The target was the F5/8 type C domain-containing protein from Hanamia caeni.

Target sequence: MIFFFLISAGAQAQSNNAGKIQIDNFRVSEIQNKINIGWSTNSGQATNYFEVQKSVDGKNFRTIAYVLGPDPAKPGCECFGCFDKKDSKTQISYYRLKHLDFNGGIQFSEIKMFALK

Starting nanobody, numbered sequentially like the target: QVKLEESGGGSVQTGGSLRLTCAASGRTSSLHVVGWFRQAPGKEREFVSGIRLSTGKKGYADSVKGRFTISRDNAKNTVDLQMNSLKPEDTAIYYCAASDNSGPMVSLDDIDYWGQGTQVTVSS

Backbone model:
Amino acid sequence: MIFFFLISAGAQAQSNNAGKIQIDNFRVSEIQNKINIGWSTNSGQATNYFEVQKSVDGKNFRTIAYVLGPDPAKPGCECFGCFDKKDSKTQISYYRLKHLDFNGGIQFSEIKMFALK
Amino acid sequence: QVKLEESGGGSVQTGGSLRLTCAASGRTSSLHVVGWFRQAPGKEREFVSGIRLSTGKKGYADSVKGRFTISRDNAKNTVDLQMNSLKPEDTAIYYCAASDNSGPMVSLDDIDYWGQGTQVTVSS
């Protein structure tokens, strides 16, 4: 349960800290001829889902995956991921994560770049 | 091979309710995630809700959260979407989608199975 607080400087900071999830080890790499996108969270409890978002210009992102929860094959890990197809016509792709909580709260990751070799 | 068939679409007035059912047949034991997507005329297909069949973990697009409820019946191989407090902006073709990947919900480009869709129309 997350409450919005009216922020003077402290209240805005408290609203930004309440329910916020830590996104760790966000990586984008090639594995077995696919683009592997992986990350973990710091014991996040209120994840509705993540979107994996992709861009070819670093500015305009579209959602390519909806990730409901961590990999059930790794029960001791809050480990999330998906694969993207390689597109031989696209030399550079940009990826970010969008976290959605159950109260409409949105948090973005940093942007990661993948370049064809 | 898996087949998905949606049912329960129709027309209702604003504030009404509908219940959609996605029935899976064939090699259904391979399915891991089932979701609902919708597409309004002239718009891109968008995520509505999803459920991981093994754990029951559910997710909802913000535009439907609190109004729509996804549920599963693994014995019947069905996934339902209960839609309450319907609004005209909910008007769309609703598609059931499923993945047999054991990982997270697949990307839109990699969804293994799609139903043919069912129309939902909400009038003012």

Nothing was measured in a laboratory: every structure and outcome here was computed.

Round 1 introduced G50R and I51L, and predicted binding declined sharply. Both original CDR2 residues had only grazed target Leu68, and the variant could not be placed reliably. A long, charged arginine may have fitted poorly beside that leucine, although the mutations were not tested separately.

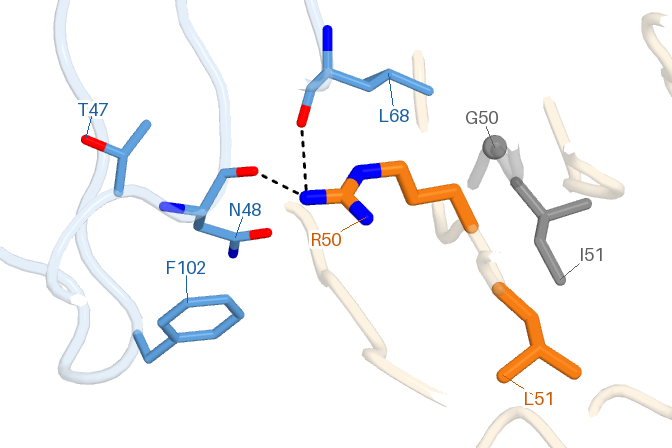
G50R and I51L near target Asn48, Leu68 and Phe102, with old side chains gray, new ones orange and target residues blue. Throughout, dashed lines are the polar contacts of just the one model drawn; only those that persist from model to model count as bonds in the text.

In round 2, G59D, S107W and L108W made the nanobody a far worse predicted binder. Gly59 in CDR2 had skimmed target Asn48, Tyr49 and Leu68. In CDR3, Ser107 had rested on target Ala65, while Leu108 lay against Tyr66 and formed a backbone hydrogen bond with Ile64. No dependable complex emerged, perhaps because the tryptophans crowded this strand or the aspartate was poorly accommodated.

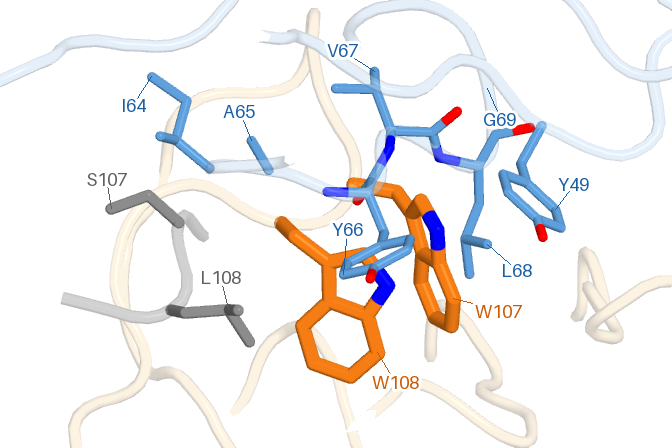
S107W and L108W, laid onto the baseline pose, near target Ile64, Ala65 and Tyr66.

In the G50E and P104S variant of round 3, modelled recognition of the target was much poorer. Its position on the target was uncertain. Serine replaced the CDR3 proline that had leaned on target Val67, and glutamate put a charge where Gly50 had neighboured target Leu68. Either could have been responsible.

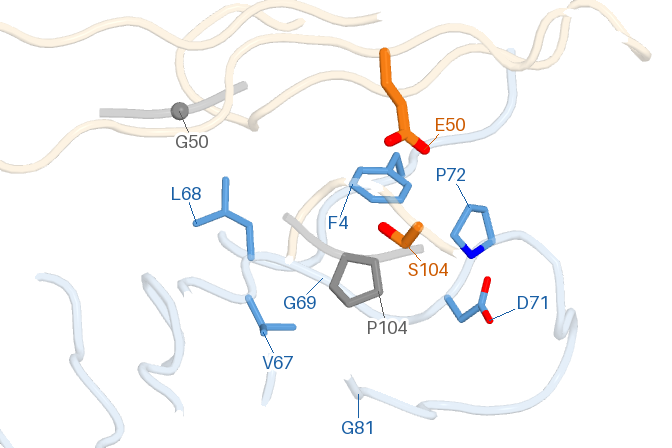
G50E and P104S near target Val67, Leu68 and Gly69.

Round 4's variant, V33L with G59D and L108F, was expected to bind far more weakly than the baseline. Val33 in CDR1 had lightly touched target Leu68, and no trustworthy new arrangement was found. As in round 2, an aspartate at binder position 59 came with an aromatic at 108, leaving both under suspicion.

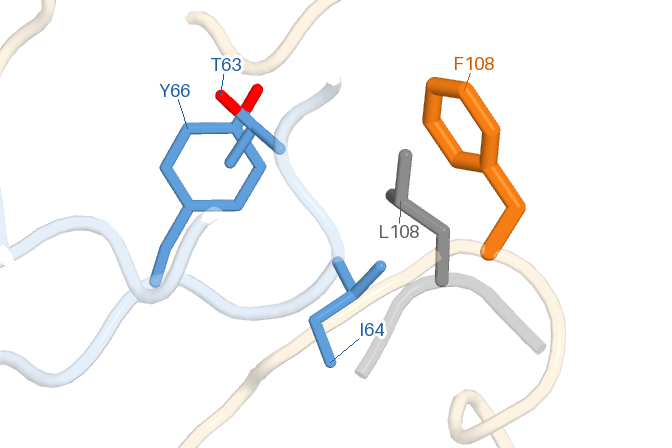
L108F, laid onto the baseline pose, beside target Thr63, Ile64 and Tyr66.

Round 5 brought R52N, G59A and S107D, and the predicted outcome was a decline. Ala59 settled against target Tyr49, but Asn52 in CDR2 lost the arginine's contact with target Pro72. Asp107 gained a backbone hydrogen bond with target Ile64 while approaching Asp84, where like charges may have repelled. Binder Lys57 also lost its bond to the target's Asn48 backbone.

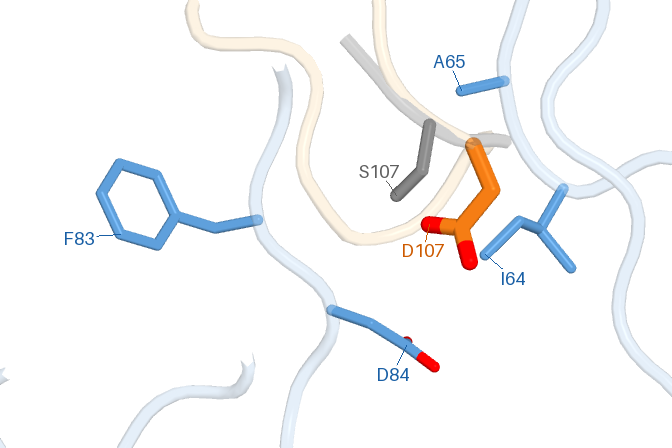
S107D near target Ile64, Ala65 and Asp84.

In round 6, K58H, G59L and S107T made the nanobody bind far worse in the prediction. Lys58 in CDR2 had only brushed target Asn48 and Phe102, and the other replaced residues were small ones facing the target. With no reliable complex to inspect, the contacts could not explain the loss.

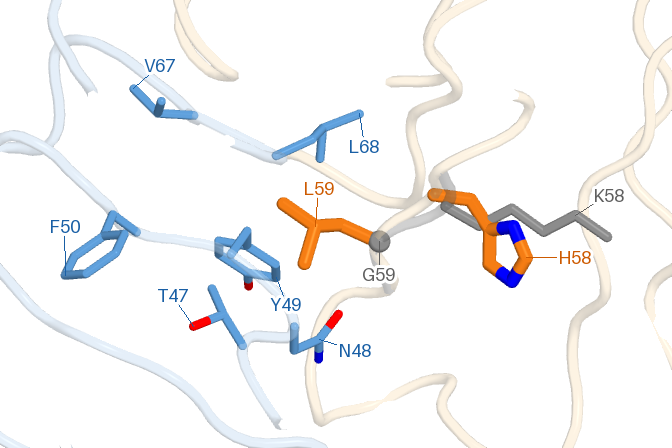
K58H and G59L, laid onto the baseline pose, near target Asn48, Tyr49 and Leu68.

With G103Y, V106T and L108P in round 7, predicted recognition was better, and this variant became the baseline. Gly103 in CDR3 had made no lasting contact, whereas Tyr103 lay against target Gly81, whose lack of a side chain can leave room for a ring. Thr106 stayed in light contact with the target strand, and Pro108 gave up the leucine's interactions. Binder Lys57 lost bonds to target Asn48 and Leu68, while binder Asp109 no longer sat close to the like-charged target Asp84. The new aromatic contact and reduced repulsion plausibly outweighed the losses.

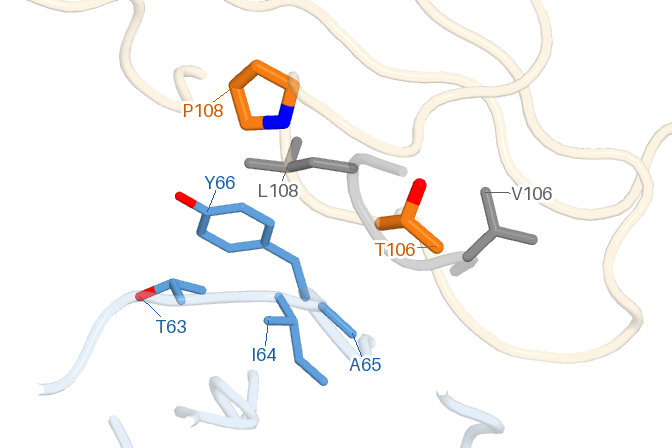
V106T and L108P beside target Thr63, Ile64, Ala65 and Tyr66.

Round 8's variant, P104L with D110N, was expected to bind more strongly than the baseline, and replaced it. Pro104 had by then been resting on target Cys82. Leu104 instead formed a backbone hydrogen bond with target Tyr66, possibly using the amide hydrogen that proline lacks. Neutral Asn110 made no steady contact but removed a negative charge near target Asp84. The nanobody also shifted: its His32 met target Pro72, and its Arg52 moved from Pro72 onto Leu68 and Gly69.

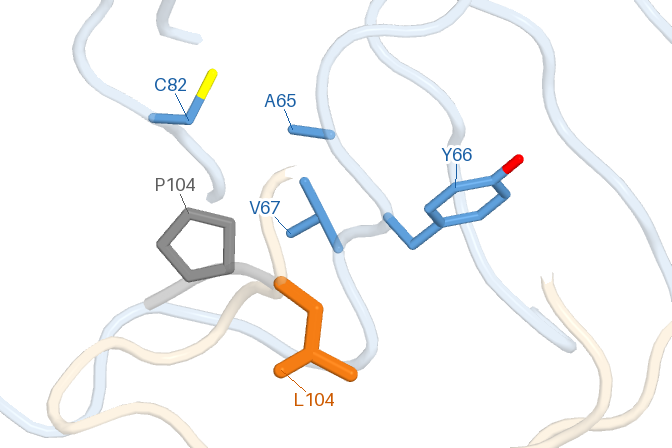
P104L near target Ala65, Tyr66, Val67 and Cys82.

Round 9 added R52K and S102P, with essentially no change in predicted binding, so the baseline stayed. Lys52 kept the arginine's contact with target Leu68 and its bond to the Pro70 backbone. Pro102 in CDR3 traded the serine's backbone bond with target Leu68 for contact with Asp71 and Pro72. Binder Met105 reached target Ile64, while binder His32 left Pro72. Gains and losses apparently balanced.

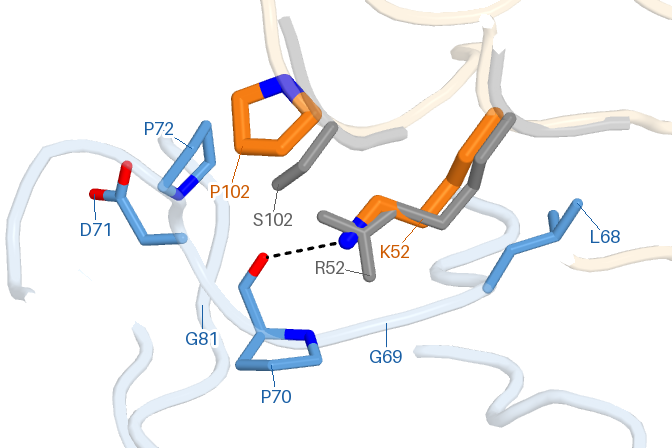
R52K and S102P along the target loop from Leu68 to Pro72.

In round 10, G50D, G59T and T106Y made predicted binding far worse. In the baseline, Thr106 had nestled against target Ile64 and Tyr66 and hydrogen-bonded to the backbone of Thr63 and Ile64. The variant could not be positioned with confidence. Tyrosine may have been too large for that niche, but binder position 50 had again received a charge, and Thr59 could also have contributed.

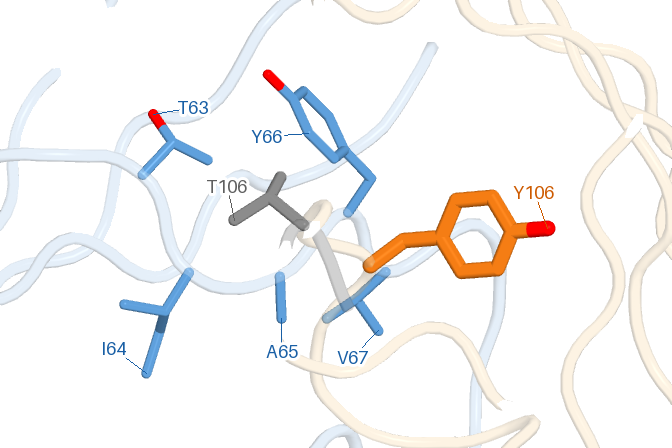
T106Y, laid onto the baseline pose, near target Thr63, Ile64 and Tyr66.

In round 11's K57E and D109L variant, modelled recognition was poorer. Lys57 in CDR2 had been bonding to the backbone of target Thr47, Asn48 and Leu68. Glutamate, whose side chain cannot donate hydrogen bonds to carbonyl oxygens, made no stable contact. Position 109 merely grazed target Lys85 before and after, so Glu57 seemed the likelier cause.

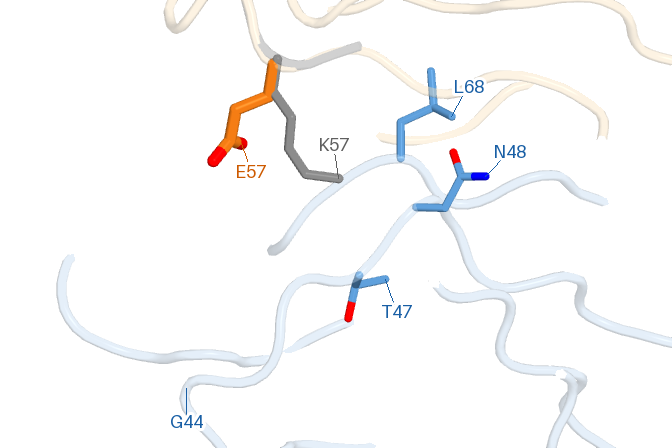
K57E near target Thr47, Asn48 and Leu68.

Round 12's variant, R52K, G59R and D112Q, was expected to bind more strongly, and became the baseline. Where glycine had hardly reached the target, Arg59 bonded to the Asn48 backbone and lay against Asn48, Leu68 and Phe102. Arginine's long stem and hydrogen-donating tip suit such a mixed surface. Lys52 touched the target more lightly than its predecessor, and CDR3 position 112 remained out of contact. Binder Lys57 lost its backbone bonds, while binder Ser102 gained contact with target Gly69 and a bond to the Pro70 backbone. Arg59 was a plausible contributor, but was not isolated.

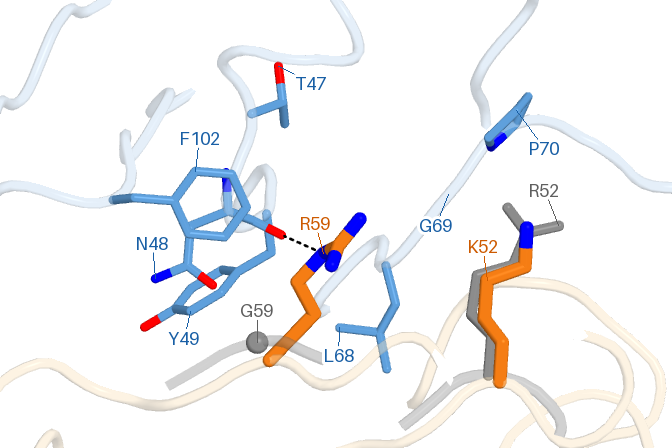
R52K and G59R near target Asn48, Leu68, Pro70 and Phe102.

Round 13 introduced I51R, K57R and N101A, and predicted binding declined. Arg57 reached the target's Gln45 backbone and Phe102, and binder Thr106 gained a bond to the target's Ile64 backbone. Arg51 grazed target Leu68 as isoleucine had, while Ala101 in CDR3 lost only faint contact with target Asp71 and Pro72. These contacts did not explain the decline.

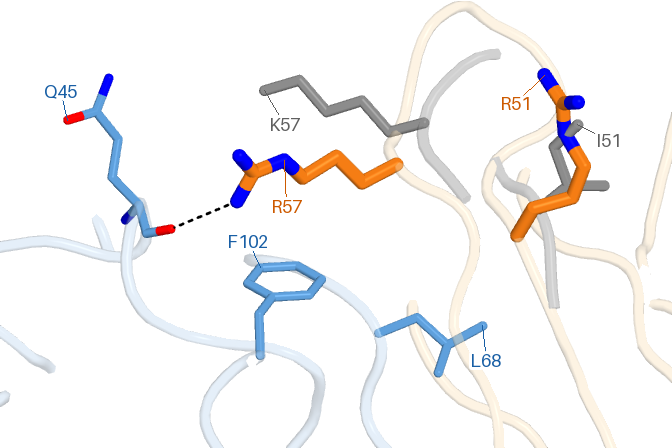
I51R and K57R near target Gln45, Leu68 and Phe102.

In round 14, R59G, S102N and N110D left predicted binding about the same, and the baseline was kept. Gly59 surrendered the arginine's close contacts, but binder Lys52 and Lys57 regained backbone bonds to target Pro70 and Thr47, respectively. Asn102 still bonded to target Gly69 and Pro70, and exchanged the Leu68 bond for contact with Pro72. Asp110 stayed out of contact. Arg59 thus appeared dispensable in this combination, perhaps because its neighbours compensated.

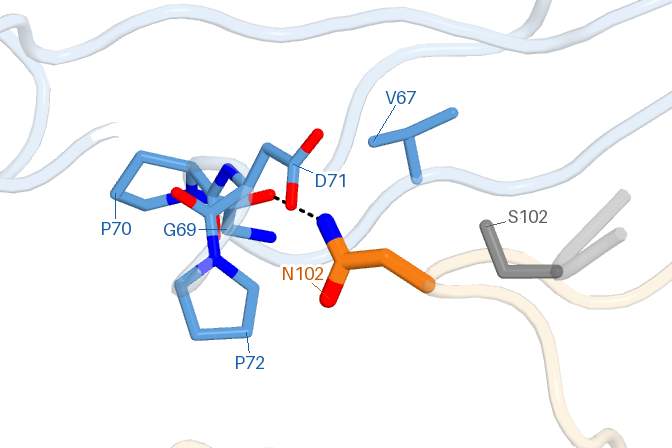
S102N beside target Gly69, Pro70, Asp71 and Pro72.

With I51Q, S102Y and L104N in round 15, predicted recognition was much poorer. Tyr102 touched target Pro72 but lost the serine's bonds to Leu68, Gly69 and Pro70. Asn104 lost the backbone bond with target Tyr66, and Gln51 made no steady contact. The nanobody shifted, with its Tyr103 leaving target Cys82 for Asp71. CDR3 had probably slipped out of alignment with the target backbone.

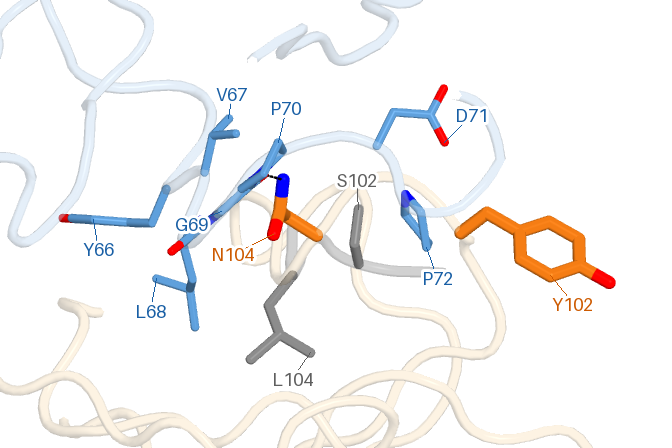
S102Y and L104N near target Tyr66 through Pro72, with the baseline binder laid onto the new pose.

The best design was that of round 12, carrying R52K, G59R, G103Y, P104L, V106T, L108P, D110N and D112Q. It had a confidently modelled interface and was predicted to bind far better than the starting nanobody.

Final sequence: QVKLEESGGGSVQTGGSLRLTCAASGRTSSLHVVGWFRQAPGKEREFVSGIKLSTGKKRYADSVKGRFTISRDNAKNTVDLQMNSLKPEDTAIYYCAASDNSYLMTSPDNIQYWGQGTQVTVSS

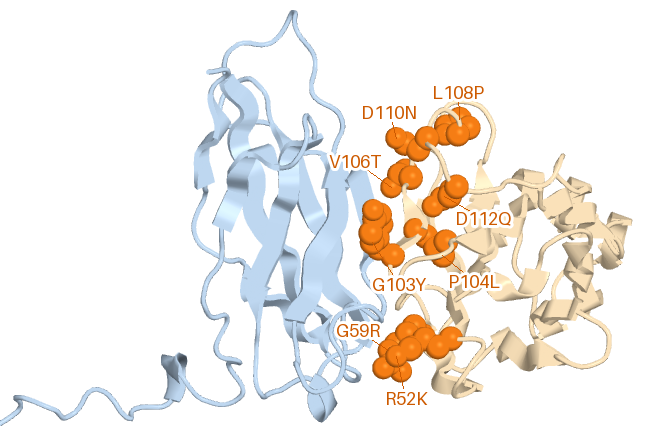
The final complex, with the target pale blue, the binder pale orange and the side chains that differ from the start as orange spheres.

Overall, the predictions favored a CDR3 that followed the target backbone from Thr63 to Pro70. This meant a compact residue at binder position 102 against the loop, a residue such as Leu104 offering a backbone bond to Tyr66, and a small, polar Thr106 beside Thr63 and Ile64. Aromatic Tyr103 covered target Val67, Gly81 and Cys82 and bonded to the Phe83 backbone, while Met105 rested on Ala65.

Around that core, the predictions favored nonpolar or aromatic cover for target Tyr49, Tyr66 and Leu68, supplied by binder Val33 and framework Phe37 and Phe47, with His32 on target Pro72. They also favored hydrogen-bond partners for the backbone around target Asn48 and Phe102: binder Tyr60 and Lys65, together with Arg59 or Lys57.

The predictions disfavored variants with a charge at binder position 50, glutamate at 57, aspartate at 59, aromatics at 102 or 106 to 108, or an added acidic side chain near target Asp84. Every mutation came with others, so these preferences remained inferences from combinations.